# Reading a minibinder interface, mutant by mutant

Our target was a Rap1a/Tai family immunity protein from Pseudomonas.

Here is its sequence: MKLALVVALTSLGMLGNVQAQAAGDGNELADQCRVYTALMNGVKLRDPMNKDNPLKGGFCLGEVQGAAELMNYIGSGVSKDMKWCSPETATSDDAVKATIEYMNKNPDVMHKSRINVIWLAMRDKWPCSESQ

And here is the starting binder: MKKKLTKKEKKELIKDNKEFSKESLKKLKELAKDVKSPEKPTEEFSEVLQKYLLNNGKLYSILFKYG

Structure prediction before any mutation:
Amino acid sequence: MKLALVVALTSLGMLGNVQAQAAGDGNELADQCRVYTALMNGVKLRDPMNKDNPLKGGFCLGEVQGAAELMNYIGSGVSKDMKWCSPETATSDDAVKATIEYMNKNPDVMHKSRINVIWLAMRDKWPCSESQ
Amino acid sequence: MKKKLTKKEKKELIKDNKEFSKESLKKLKELAKDVKSPEKPTEEFSEVLQKYLLNNGKLYSILFKYG
């Protein structure tokens, strides 16, 4: 009897993947990476409580670094179109810069998911060798 | 009050992230076998990947602000 009320509150039919909707798109990624760049260049943050919250910079780095770590972990276990081949000397800062460059050069990607944008940027920056 | 993370707190956060990441990476490696391109992921791959990236982003966000 008492448990039925709790279950009813959690049975909303639009319980899609809430975490997927929090991921955002290339515009959100660009805003986060703008803050990352300001922090890494020692630029004074003008609105650190809101627009320039340092949390944004950490999100940028963490997501880009996470994608790089995943690619290293997977190794050769992905399709050719998923793969990139960064050199061992590439840093996470290099990957963020490549992502920013890609977005600047390709405004049509800004409405794609940030995951797509990062992966496309990495593949563009560090294409694997072709056998043709 | 402005708070910085202690060295112990940073170490615990990194440890927790590593434990979560290890399980996620193992699952993502298996799920990635069914994904042909980054534009068309499977639903399960997307869900696990988003959680993994979000968790990694949260760690670095905390380190940037409080580290």

Every structure and outcome that follows was computed, by predicting the complex and assessing its interface, and none was measured.

## Mutant 1

We began with G to Y at position 57, in the binder's second helix, a change predicted to destabilize the complex severely. The glycine had only grazed the target's G58, F59, G62 and E63, and with tyrosine the binder could no longer be placed reliably. The likely reason is that a large ring had no room so close to the target helix. The starting design remained our baseline.

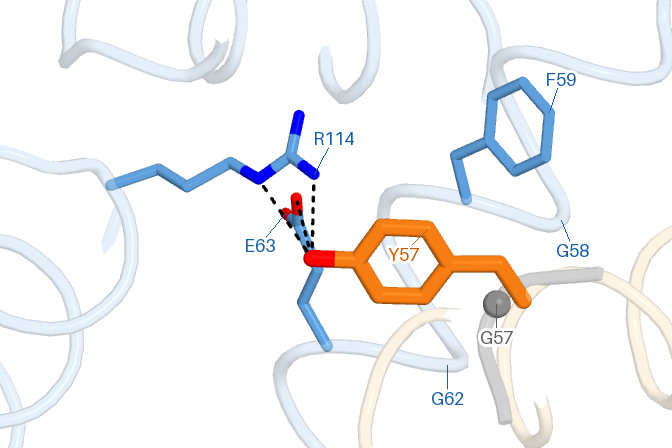
G to Y at position 57 beside target G58, F59, G62 and E63, with the old side chain in gray, the new one in orange and the target's residues in blue. Here and below, any dashes link polar atoms that lie close in one sampled model; the text goes by what most predictions agree on, which may be fewer bonds.

## Mutant 2

Next came L to K at position 25, in the first helix, with P to Y at position 38, in the connecting loop. Together they were expected to hurt. The leucine had rested against target L70 and Y73, and the proline against target M82 and W119. The mutant had no dependable placement, so we can only suspect the charge on a greasy patch or the loss of a stiff loop residue. Neither change was kept.

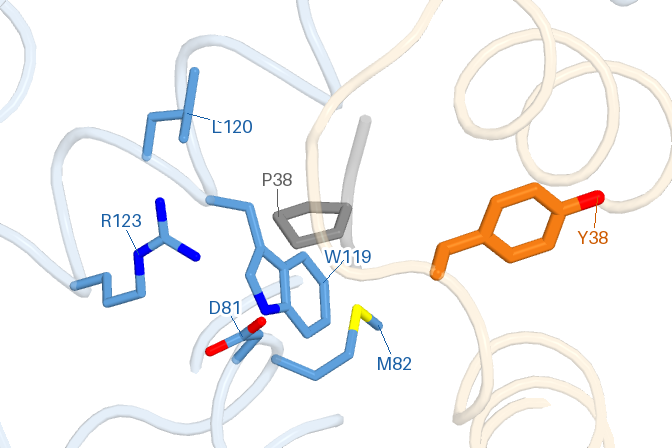
P to Y at position 38, overlaid on the baseline's pose, near target D81, M82, W119, L120 and R123.

## Mutant 3

In the second helix, E to P at position 47 and K to R at position 58 were expected to hurt badly. The glutamate had made no steady contact, while the lysine had leaned on target F59. Afterward, the binder's position was uncertain. Proline tends to break helices, so it may have done damage without touching the target, although we cannot exclude the arginine. The baseline stood.

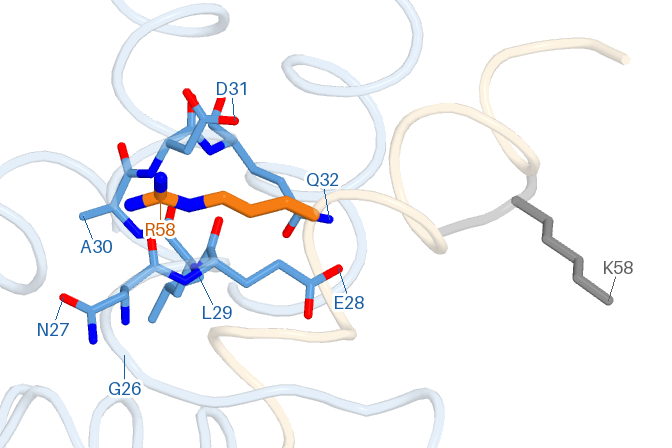
K to R at position 58, overlaid on the baseline's pose, with target residues G26 through Q32.

## Mutant 4

On its own, L to I at position 25 was predicted to make little difference. Isoleucine met target L70 and Y73, just as leucine had. Elsewhere, binder Y52 and L53 gained some packing, while losses included the salt bridge from binder E39 to target R123. Apparently the patch accepted another hydrophobic shape, but the baseline kept its leucine.

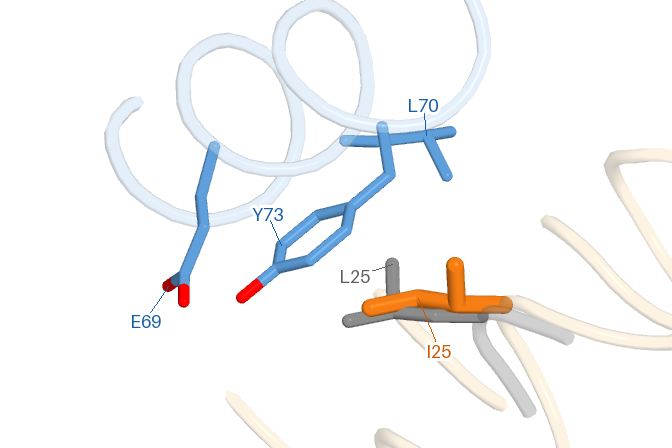
L to I at position 25, with target E69, L70 and Y73.

## Mutant 5

Now consider Y to H at position 52 with N to L at position 56, a pair predicted to destabilize the complex. Both original residues had hydrogen-bonded from the second helix to the target's backbone, the tyrosine at G66 and the asparagine at G62. The asparagine had also bonded to target Q65. No trustworthy arrangement emerged for the mutant, perhaps because a leucine side chain cannot make such bonds and histidine has a shorter reach than tyrosine. Both changes were dropped.

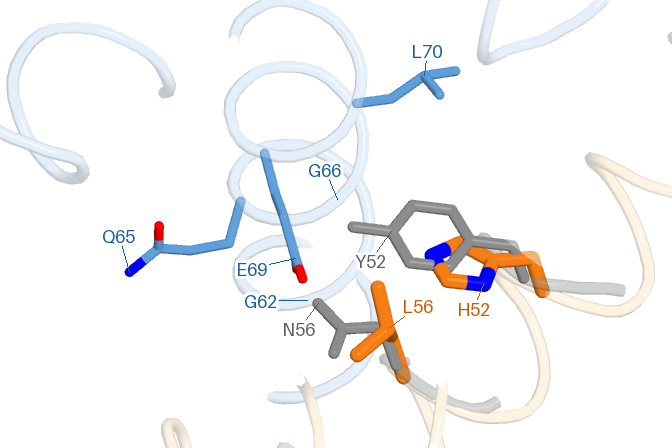
N to L at position 56 and Y to H at position 52, with target G62, Q65, G66, E69 and L70.

## Mutant 6

Changing F to V at position 45 and Y to Q at position 60 was expected to hurt. Toward opposite ends of the second helix, the phenylalanine had touched target M82, and the tyrosine had covered target G58, L61, G62 and Q65. Glycines leave a shallow surface that a flat ring can lie across. Losing either ring might explain why this mutant could not be positioned with confidence, and the baseline retained both.

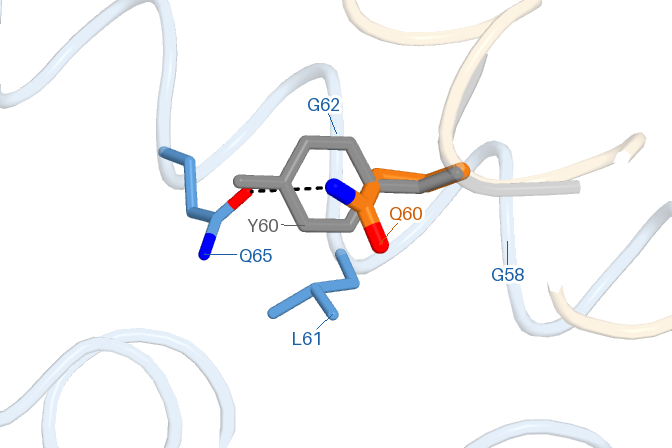
Y to Q at position 60, with target G58, L61, G62 and Q65.

## Mutant 7

For L to F at position 25 with L to K at position 53, the prediction was a strongly destabilized complex. Binder L25 had lain against target L70 and Y73, and binder L53 among target E63, G66 and I115. You might imagine lysine pairing with that glutamate, but no reliable binding geometry appeared. Burying a charge could have been costly, though this pair could not tell us which change was responsible. Neither went forward.

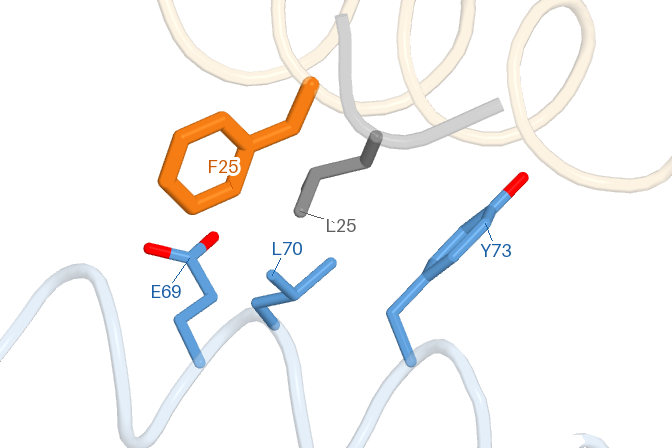
L to F at position 25, overlaid on the baseline's pose, with target E69, L70 and Y73.

## Mutant 8

Then came F to I at position 45 and K to L at position 51, which were expected to hurt a great deal. The lysine had had no consistent partner, whereas the phenylalanine had sat against target M82. Once again the binder's placement became doubtful when a smaller, branched side chain replaced that ring. This hinted at a need for an aromatic residue, although each time another change had come along. The baseline held.

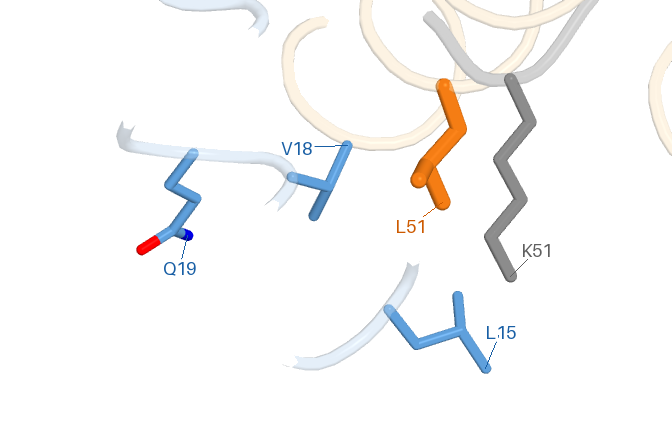
K to L at position 51, with target L15, V18 and Q19.

## Mutant 9

A single change, K to I at position 58, left the predicted stability about the same. Isoleucine preserved the contact with target F59 and also reached target V18. Presumably the lysine's hydrocarbon stem had been doing the packing, and its charge mattered little. With nothing gained overall, the lysine stayed.

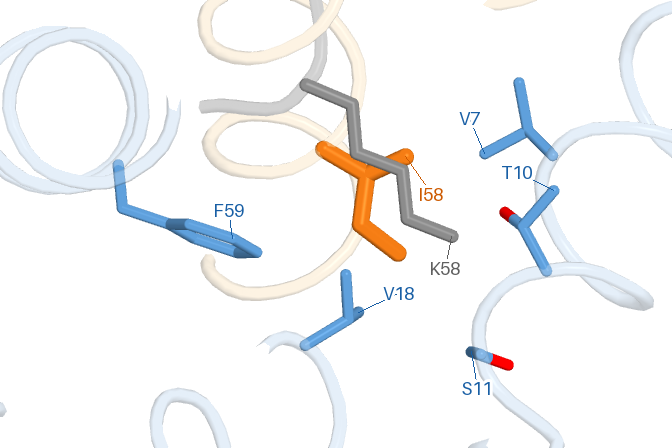
K to I at position 58, with target V7, T10, S11, V18 and F59.

## Mutant 10

Together, F to Y at position 45 and L to M at position 49 were predicted to stabilize the complex. Tyrosine kept a ring against target M82. Where leucine had touched only target I115, the longer, flexible methionine also reached target L70 and W119. Broader hydrophobic packing may have outweighed the loss of binder V35's backbone hydrogen bond to target S79 and binder E39's salt bridge to target R123. We cannot credit either change alone, and both entered the new baseline.

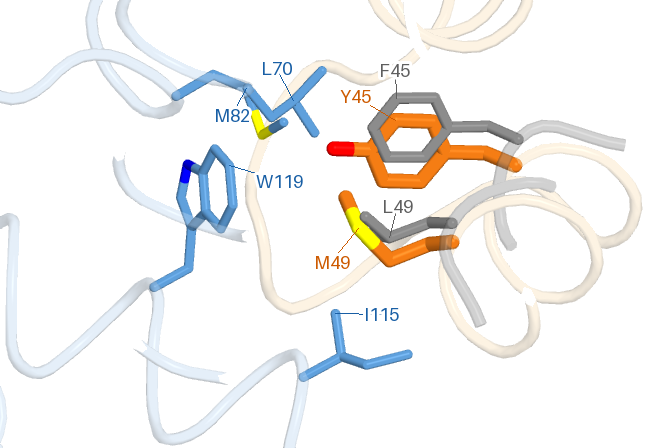
L to M at position 49 and F to Y at position 45, with target L70, M82, I115 and W119.

## Mutant 11

Farther along the second helix, S to A at position 61 was expected to help greatly. Serine had hydrogen-bonded to the backbone of target L55 and F59 while touching target L55 and G58. Alanine gave up those bonds and nestled against target L55, G58 and F59, and binder K65 gained a hydrogen bond to target N53.

Why would removing a hydroxyl pay? A buried polar group must give up its water, and its new bonds do not always repay that cost. This snug, nonpolar spot probably suited a methyl group better. Alanine joined the baseline.

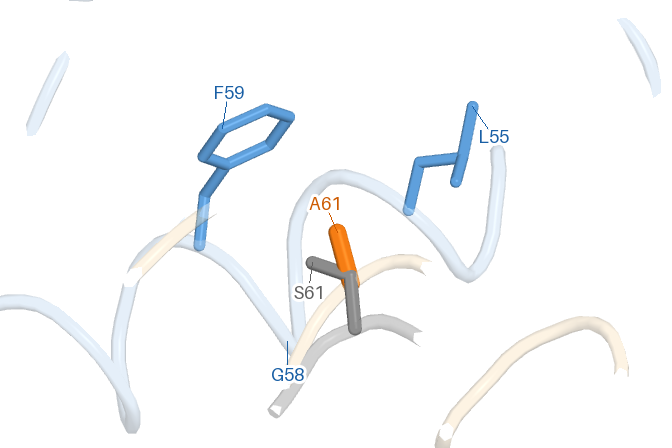
S to A at position 61, with target L55, G58 and F59.

## Mutant 12

Combining L to I at position 53 with A to M at position 61 was predicted to destabilize the complex sharply. Both positions kept the same target neighbors, so their own contacts did not explain it. Elsewhere, despite some added packing, binder E39 lost a salt bridge to target K112 and binder K65 lost its bond to target N53. Methionine's bulk or isoleucine's branching may have nudged the helix out of place. The baseline was unchanged.

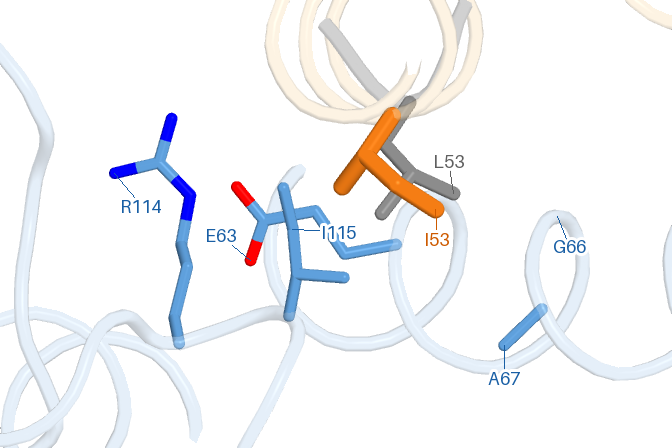
L to I at position 53, with target E63, G66, A67, R114 and I115.

## Mutant 13

Changing G to A at position 57 was expected neither to help nor to hurt. Where glycine had merely brushed the target, alanine made contact with target F59, but other contacts slipped, including binder K65's bond to target N53. Set beside the earlier tyrosine, this suggested room for a methyl group but not a large ring. Glycine remained in the baseline.

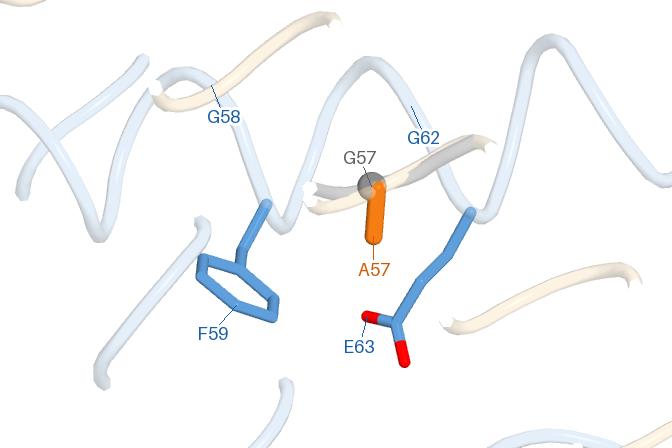
G to A at position 57, with target G58, F59, G62 and E63.

## Mutant 14

The next pair, Q to K at position 50 and K to I at position 65, was expected to hurt substantially. The glutamine had rested on target I115, which the new lysine hardly reached. Near the helix's end, isoleucine touched target P54, in place of the old lysine's packing with target L55 and hydrogen bond to target N53. Either loss could have mattered, and both changes were discarded.

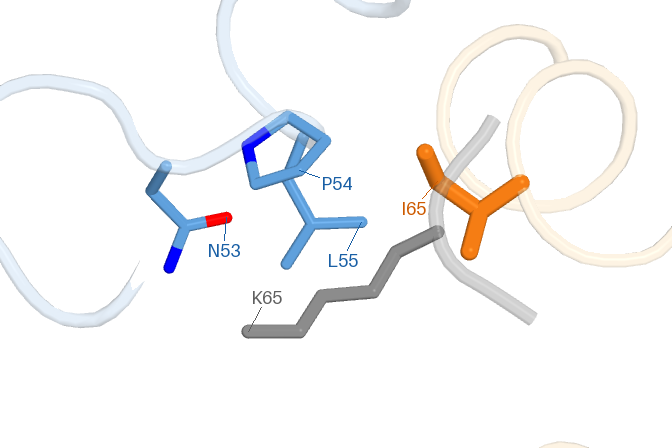
K to I at position 65, with target N53, P54 and L55.

## Mutant 15

With L to H at position 25 and Y to W at position 52, the complex was predicted to be greatly destabilized. Histidine still met target L70 and Y73 but lost the baseline's contact with target E69. Tryptophan added packing against target L70 but lacked tyrosine's hydrogen bond to the backbone of target G66. Binder E39's salt bridge to target K112 also disappeared. The missing bonds, or a polar ring on a hydrophobic patch, were plausible causes. The baseline stayed as it was.

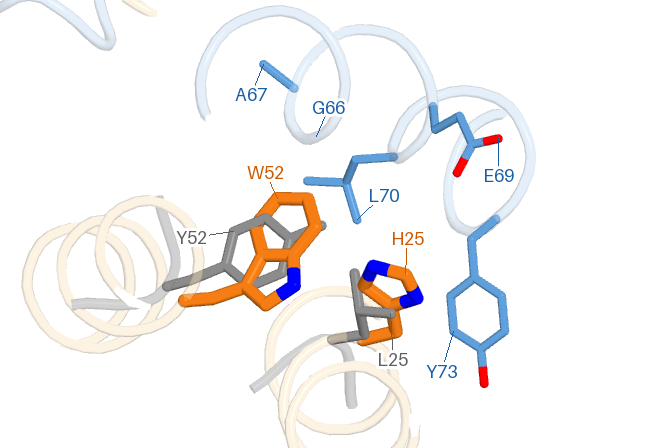
L to H at position 25 and Y to W at position 52, with target G66, A67, E69, L70 and Y73.

## Mutant 16

Pairing L to F at position 25 with M to L at position 49 was expected to help. Phenylalanine met the same target residues as leucine, E69, L70 and Y73, perhaps covering them more fully. The restored binder L49 touched target I115 and W119 but lacked methionine's reach to target L70. The contacts alone did not explain the gain, and both changes were carried forward. In hindsight, the lysine at position 53 became the likelier culprit in mutant 7, though that baseline had been different.

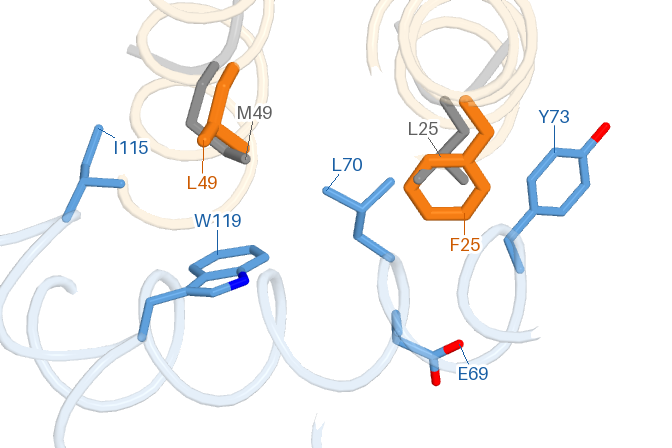
L to F at position 25 and M to L at position 49, with target E69, L70, Y73, I115 and W119.

## What the target wanted

That last mutant was the best design overall, predicted to form a far more stable complex than the starting binder. Its net changes were L to F at position 25, F to Y at position 45 and S to A at position 61.

Here is its sequence: MKKKLTKKEKKELIKDNKEFSKESFKKLKELAKDVKSPEKPTEEYSEVLQKYLLNNGKLYAILFKYG

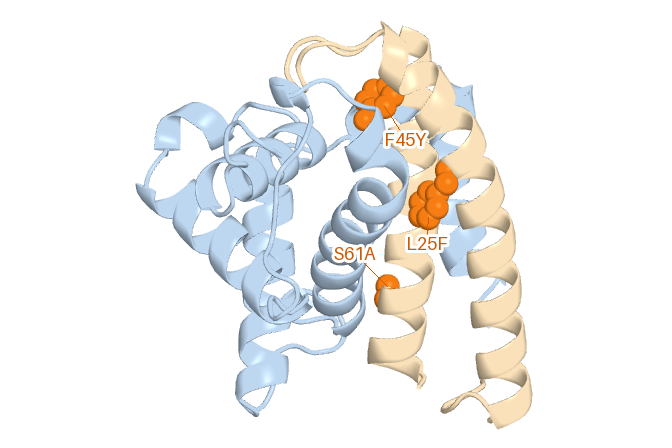
The whole final complex, with the target in pale blue, the binder in pale orange and the side chains that differ from the start as orange spheres.

So what should you take away? The predictions favored a second helix lying close against the target's glycine-rich stretch at G58, G62 and G66. That meant small binder residues, with glycine or alanine at 57 and alanine at 61, the only change that helped when made alone. Around them, binder Y52 and N56 hydrogen-bonded to the target's backbone, while binder L53, Y60 and the untested F64 supplied packing. Binder Q50 rested on target I115, and binder K65 bonded to target N53.

Against the target's hydrophobic surface of L70, Y73, M82, I115 and W119, the predictions favored a nonpolar residue such as phenylalanine at binder position 25, proline at 38, an aromatic ring at 45, and leucine or methionine at 49.

They argued most directly against a large ring at binder position 57. Less certainly, because the changes came in pairs, they disfavored bulk at 61, polar or charged residues at 25 and 53, proline within the second helix, and giving up the hydrogen bonds at 52, 56 and 65.